Side-chain changes in a nanobody against a ferric siderophore reductase domain

The site posed a problem of mixed chemistry: small alanines and glycines left backbone within reach, while aromatic, aliphatic and polar side chains lay among them. The target was a ferric siderophore reductase C-terminal domain-containing protein from Streptosporangiaceae, and the binder a 118-residue nanobody. All complexes were modeled, and all binding outcomes were predicted from those models rather than measured.

Target sequence: MPVSPRVRELAAMGGYFAVEVGSLGDGWRPVDELIQDADLIASQVVHVAEQLGTKERRVAASILFQGLAARFLSPPVGLLVLHGVAGGFDPSRVHWRPVPHGPLPLRLEEWPLMPVRGDGAGLLYQAVVAGFLKPLAATVGRGVSIAPAILWGNAASALAGSVRALAQYQPQRTEAALTLGRELLAIGVLRGQGTFAARPFFVRRNCCLYYRVPGGGMCGDCVLRYRPARGRNE

Starting nanobody: QVQLQESGGGLVQAGGSLRLSCAASGSIFSSRSVGWYRQAPGKEREFVAAISSDGITLYADSVKGRFTISRDNAKNTVYLQMNSLKPEDTAVYYCAVDRPYRPGGKYWGQGTQVTVSS

This is the structural model for those sequences.
Amino acid sequence: MPVSPRVRELAAMGGYFAVEVGSLGDGWRPVDELIQDADLIASQVVHVAEQLGTKERRVAASILFQGLAARFLSPPVGLLVLHGVAGGFDPSRVHWRPVPHGPLPLRLEEWPLMPVRGDGAGLLYQAVVAGFLKPLAATVGRGVSIAPAILWGNAASALAGSVRALAQYQPQRTEAALTLGRELLAIGVLRGQGTFAARPFFVRRNCCLYYRVPGGGMCGDCVLRYRPARGRNE
Amino acid sequence: QVQLQESGGGLVQAGGSLRLSCAASGSIFSSRSVGWYRQAPGKEREFVAAISSDGITLYADSVKGRFTISRDNAKNTVYLQMNSLKPEDTAVYYCAVDRPYRPGGKYWGQGTQVTVSS
């Protein structure tokens, strides 16, 4: 399938999957410049804290990391699950621009997608986890005291969100999405960070800190949500 | 933050038409994709249609050619025109937008019932 219909499909699925393709104009900067800039990341943490109504920068940093992880994982995961293609998704080629609300806009000048033969999970791990998320985690850690395990658990929750969205979009692709998700959760820093199950859909090993957001409650994947209540009569 | 209000549901004979509306808060709506989903009793919620902020549309195979999604940015409203309705279209219809900080999560409306009699 040509690139244009696949790009349009991702755009319609929602802001975590949408990637624009076309000439780079004013305001577009390489994602490299975002994920390696400690001052810019600190300002994004402040912005997220304001949007969430929290003064806890550690909480805002956790949630920022999860949102960016979803943003960088969803497009390549979606393309691999829906169309069996990958390529060209790296921080020097992918550009971003600031917006007041919503998921970060992403743009590529061209998207050289190729059929994947063999280890799709390994390719995505190298492209996204190694290429985008490890540098971002290092940058977040320089600005905010937060355990790395929280960040990698957030990446696992972001992956689960991508899988969930794909299953909702095309139920016939659910097993392919789950297989890819499980394969990614067996690699490197994602190993042991969470588990796909029938109920609940996904349980992560450690807390995302979302329960500390005013009005937030526990996230759907939170380990604290799934600790058994002792002595409950039902 | 985001408030979604569906309207336009009701009872209709097979072969008939309905138009659903989803009004969203203006500060977030215009920059986001809006999706319609439906849930019949005892079934999982399923995708129906979506429209991007740029007007790009996507449809489930089961509704292609019968349903048309559109948006009116001046009114911050998204519409689902449903023609040639079938009893299988009977469901609660929800509009939804992505939550900004919870991947895979959505803001949902309360839903509007559509019932298609045979």

Numbering was sequential along each chain, without an antibody scheme. Every change was in the binder, and each variant was compared with the parent, the best design up to that point.

1. L58E, in CDR2, was predicted to be very harmful. Leucine had rested against target E9, A12 and Y169, whereas the glutamate variant could not be placed reliably on the target. A carboxylate probably suited neither the nonpolar surface nor the neighboring acid, E9. The starting design remained the parent.

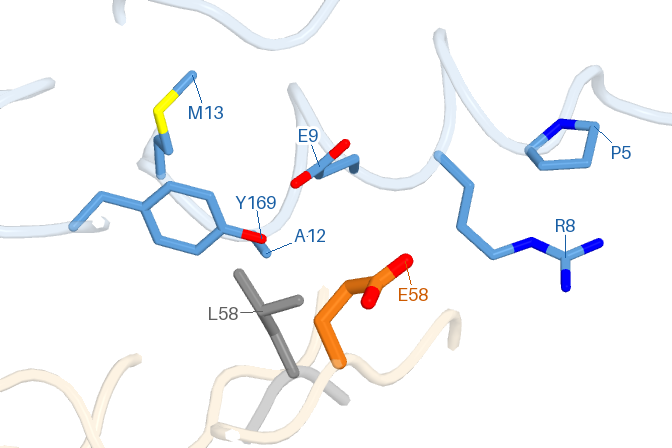
L58E near target E9, A12 and Y169, with the old side chain in gray, the new one in orange and target residues in blue. Each close-up shows one of several predicted models, with close polar atoms joined by dashes; some don't hold up in repeat predictions, and the text doesn't count them.

2. With S33N, in CDR1, predicted affinity was lower. Serine had hydrogen-bonded to the backbone of target A11. Asparagine retained that bond and also bonded to and contacted target G14, while binder I28 reached target H101. These added contacts did not explain the decline. Serine was kept.

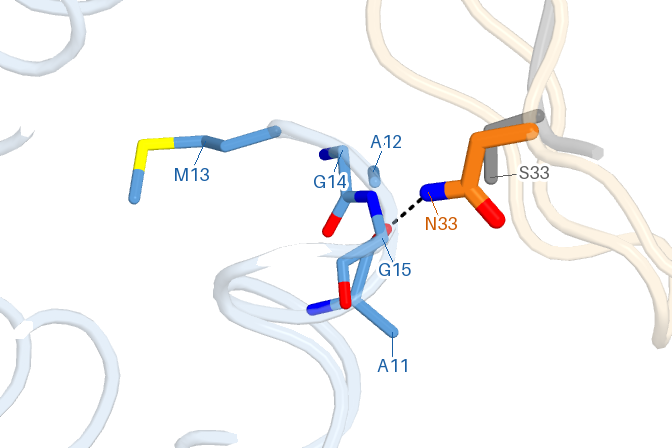
S33N beside target A11, A12, M13 and G14.

3. S33R together with G104F, in CDR3, was computed to be strongly favorable. Arginine traded serine's bond to target A11 for bonds to the backbone of A12 and M13. Where glycine had only grazed the target, phenylalanine lay against Y16, F17, G161, S162 and A165, plausibly filling an empty space lined by rings and small residues. The binder also shifted, and its E44 formed a salt bridge with target R199. Neither change could be credited alone, and both entered the parent.

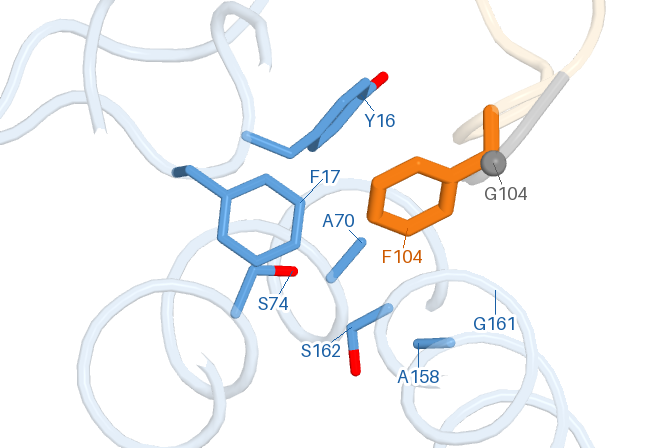
G104F among target Y16, F17, G161 and S162.

4. Combining R102K and F104W, both in CDR3, gave much lower predicted affinity. Lysine stayed against target Y210 and C219 but lacked arginine's hydrogen bonds to the G216 and M218 backbone. Tryptophan preserved phenylalanine's contacts, reached target S74 and bonded to the A158 backbone. Either the lost bonds or crowding by the larger ring could have been responsible. The pair was discarded.

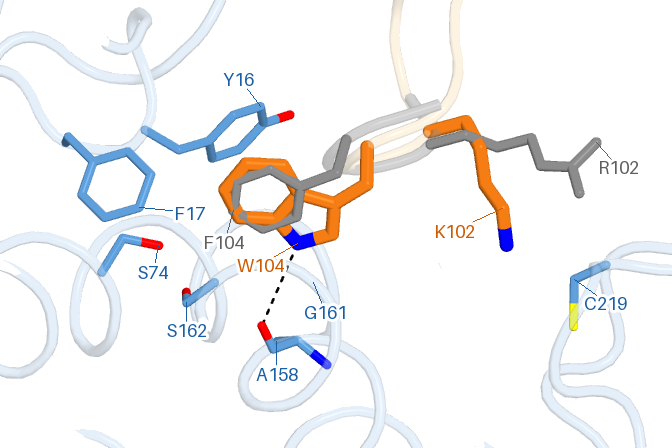
F104W and R102K with target Y16, F17, S74, A158 and C219.

5. P103Y, in CDR3, was computed to be highly unfavorable. Proline had nestled against target Y16, Q66 and A70; tyrosine met I63 instead. The binder moved and lost its salt bridge to target R199. Proline's compact ring and constrained backbone probably positioned the loop in a way tyrosine could not, and proline stayed.

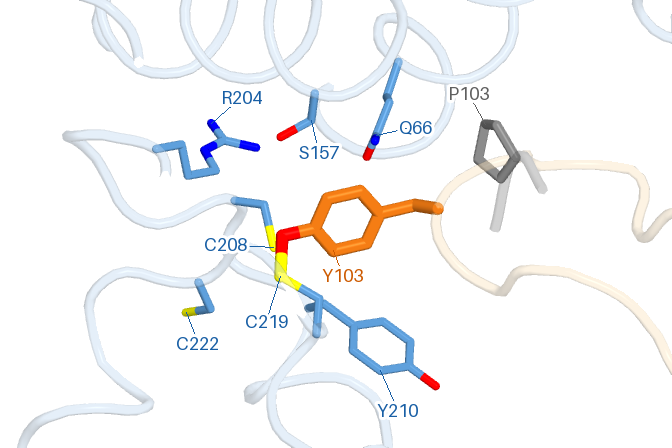
P103Y with target Q66, C208, Y210 and C219.

6. R33T with R102G was predicted to be harmful. Threonine bonded to the backbone of target A11 in place of A12 and M13, and glycine gave up arginine's contacts around target Y210 and C219. The binder settled differently. Shorter reach at either position, or a looser CDR3, might have accounted for the decline. Both arginines were retained.

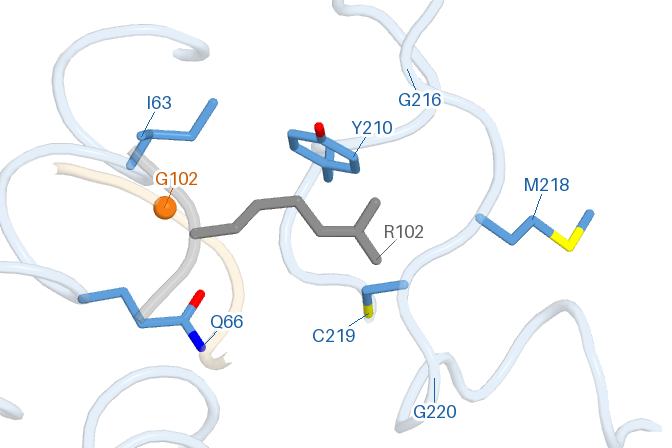
R102G near target Y210, G216, M218 and C219.

7. R102K alone was predicted to be harmless, though no improvement. Lysine again lay along target Y210 and C219 without bonding to the G216 and M218 backbone. Those bonds therefore appeared dispensable, which pointed to tryptophan as the main liability in variant 4. The parent was unchanged.

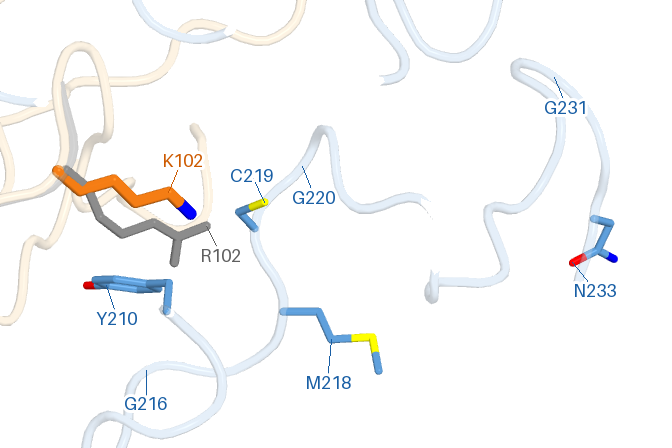
R102K beside target Y210, G216, M218 and C219.

8. For T57I, in CDR2, combined with P103D, predicted affinity was far lower. Threonine had only brushed target A12, while proline had sat against Y16, Q66 and A70. No dependable binding arrangement emerged for the variant. Replacing proline with a charge in a partly nonpolar recess was the likelier cause, although isoleucine's effect was not separated. Neither change was adopted.

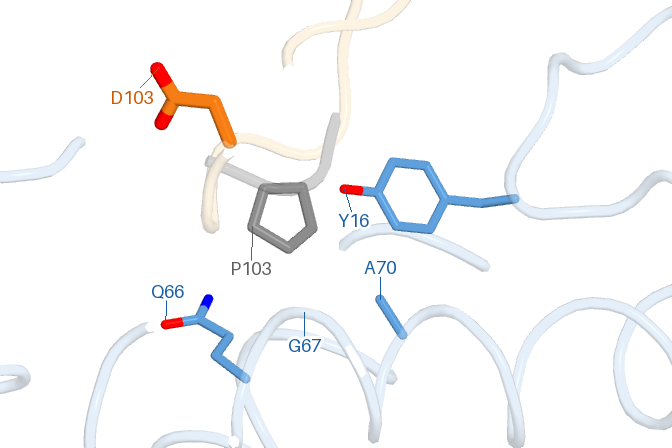
P103D with target Y16, Q66, G67 and A70.

9. The CDR3 pair Y101Q and R102Q left predicted affinity essentially unchanged. Tyrosine had contacted target V48, Q51, L52 and I63; its replacement hydrogen-bonded to Q51. Glutamine at binder position 102 made only glancing contact near target Y210 and C219. Neither the aromatic ring nor the positive charge seemed essential, although opposing effects could have canceled. The parent stood.

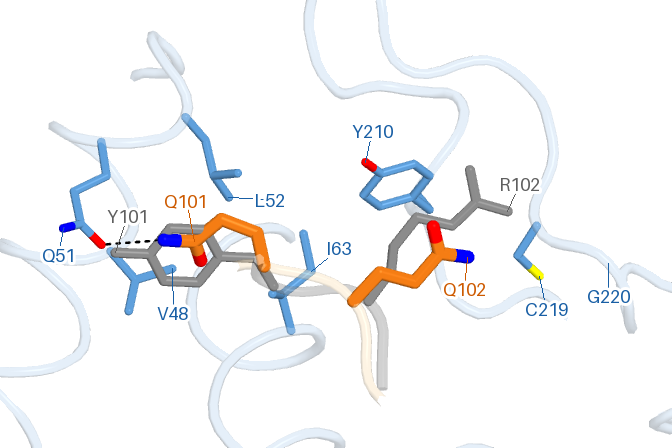
Y101Q and R102Q with target V48, Q51, L52, Y210 and C219.

10. I56Y, in CDR2, together with R102V was computed to be about neutral. Tyrosine extended isoleucine's contact with target A12 to R8 and E9. Valine lost arginine's contacts, but its backbone bonded to target Y16. As the binder shifted, its Y37 gained a hydrogen bond to target Y169. Gains and losses may have balanced, and the pair was not carried forward.

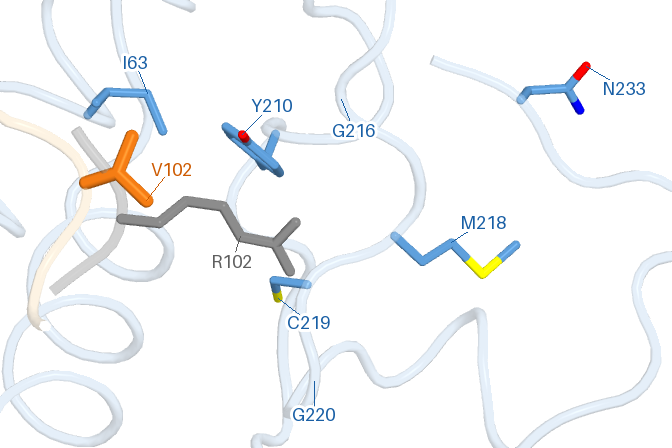
R102V near target I63, Y210, M218 and C219.

11. P103V was computed to be unfavorable. Valine maintained proline's contacts with target Y16 and Q66 but missed A70, and binder R102 slipped away from target C219. Similar size and nonpolar character were apparently insufficient without proline's ring shape or backbone restraint. Proline remained.

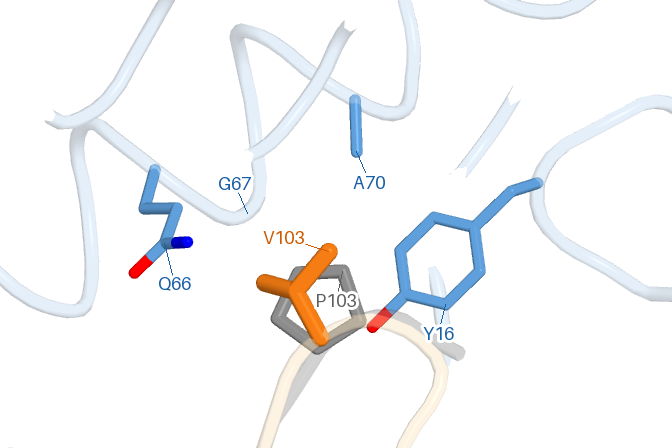
P103V against target Y16, Q66 and A70.

12. With Y101L, predicted affinity was higher. Leucine kept tyrosine's contacts with target V48, Q51 and L52 while giving up I63. Binder R102 now hydrogen-bonded to target Q66 instead of the G216 and M218 backbone. A smaller nonpolar side chain may have fitted this largely aliphatic patch better and let its neighbor reposition. This variant became the parent.

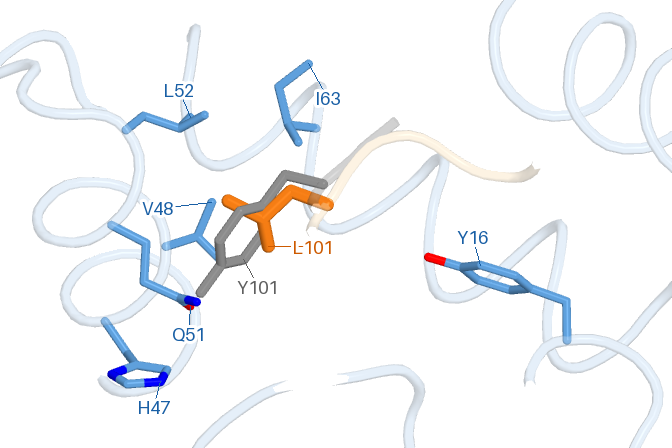
Y101L among target V48, Q51, L52 and I63.

13. L58F was predicted to be helpful. Leucine had been touching target A12, M13 and Y169; phenylalanine lay over A11 and A12, and binder R33 lost its hold on target M13. A flat ring may have covered the alanine face of the helix well, though the contacts alone did not explain the gain. The change joined the parent.

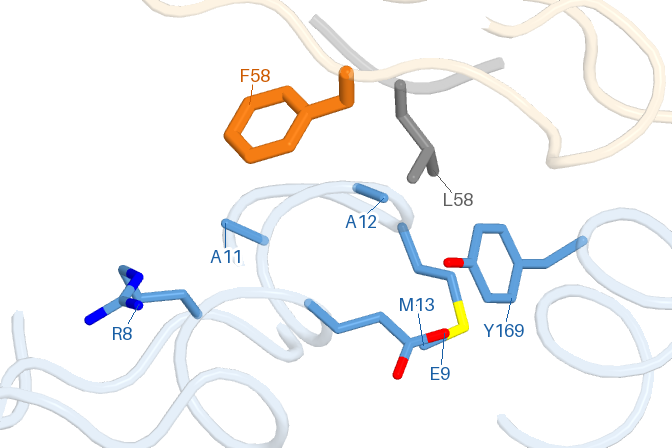
L58F beside target A11, A12, M13 and Y169.

14. F104L lowered predicted affinity. Leucine still reached target Y16, F17 and G161 but lost phenylalanine's contacts with S162 and A165. Taken with the tryptophan result, this suggested a space that leucine underfilled and a double ring overfilled. Phenylalanine was retained.

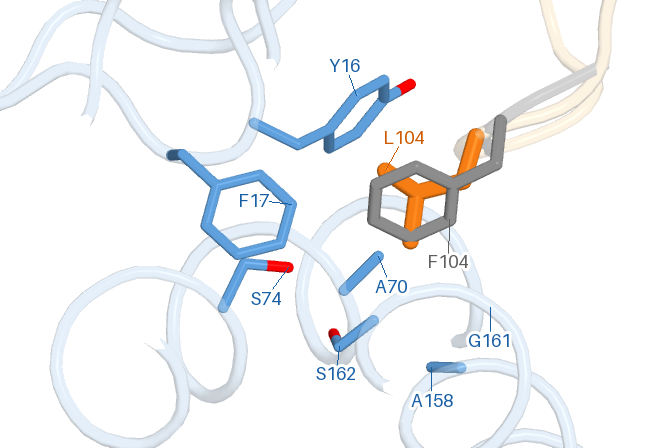
F104L among target Y16, F17, G161 and S162.

15. The reversion F58L combined with P103L was computed to be strongly unfavorable. The parent's phenylalanine had covered target A11 and A12, and its proline had met Y16, Q66 and A70, but the variant's placement was too uncertain to assign contacts. Because earlier parents had accommodated L58, losing proline was probably the larger problem, though it was not isolated here. The parent was kept.

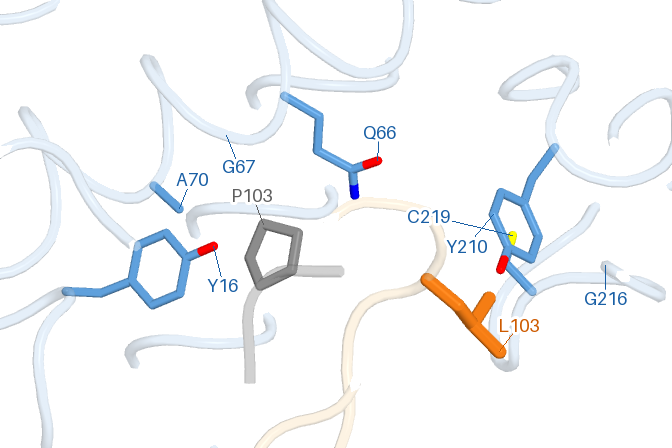
P103L laid onto the parent's pose, with target Y16, Q66, G67 and A70.

Variant 13 was the best design overall, carrying S33R, L58F, Y101L and G104F. Its predicted affinity was much higher than that of the starting nanobody, and its interface was modeled with confidence.

Final nanobody: QVQLQESGGGLVQAGGSLRLSCAASGSIFSSRRVGWYRQAPGKEREFVAAISSDGITFYADSVKGRFTISRDNAKNTVYLQMNSLKPEDTAVYYCAVDRPLRPFGKYWGQGTQVTVSS

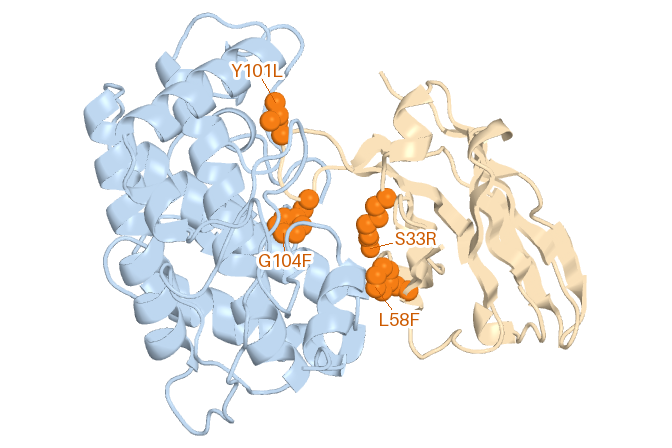
The whole final complex, with the target in pale blue, the binder in pale orange and side chains differing from the start as orange spheres.

The predictions favored a CDR3 with closely fitted nonpolar side chains: leucine at 101 against target Q51 and L52, proline at 103 against Y16, Q66 and A70, and phenylalanine at 104 between Y16, F17 and the helix bearing G161, S162 and A165. Outside that loop, they favored phenylalanine at binder position 58 over target A11 and A12. Arginine at 33 bonded to the target A12 backbone, although its benefit was never isolated. Binder R99 bonded to target Y210 and framework F47 met Q168 and Y169, but neither position was varied. Position 102 appeared tolerant, accepting lysine and, in paired changes, glutamine or valine.

The predictions argued against an acid at binder position 58, asparagine at 33, any tested replacement of P103, and leucine or probably tryptophan at 104. Across this site, a suitable shape appeared to matter more than additional hydrogen bonds.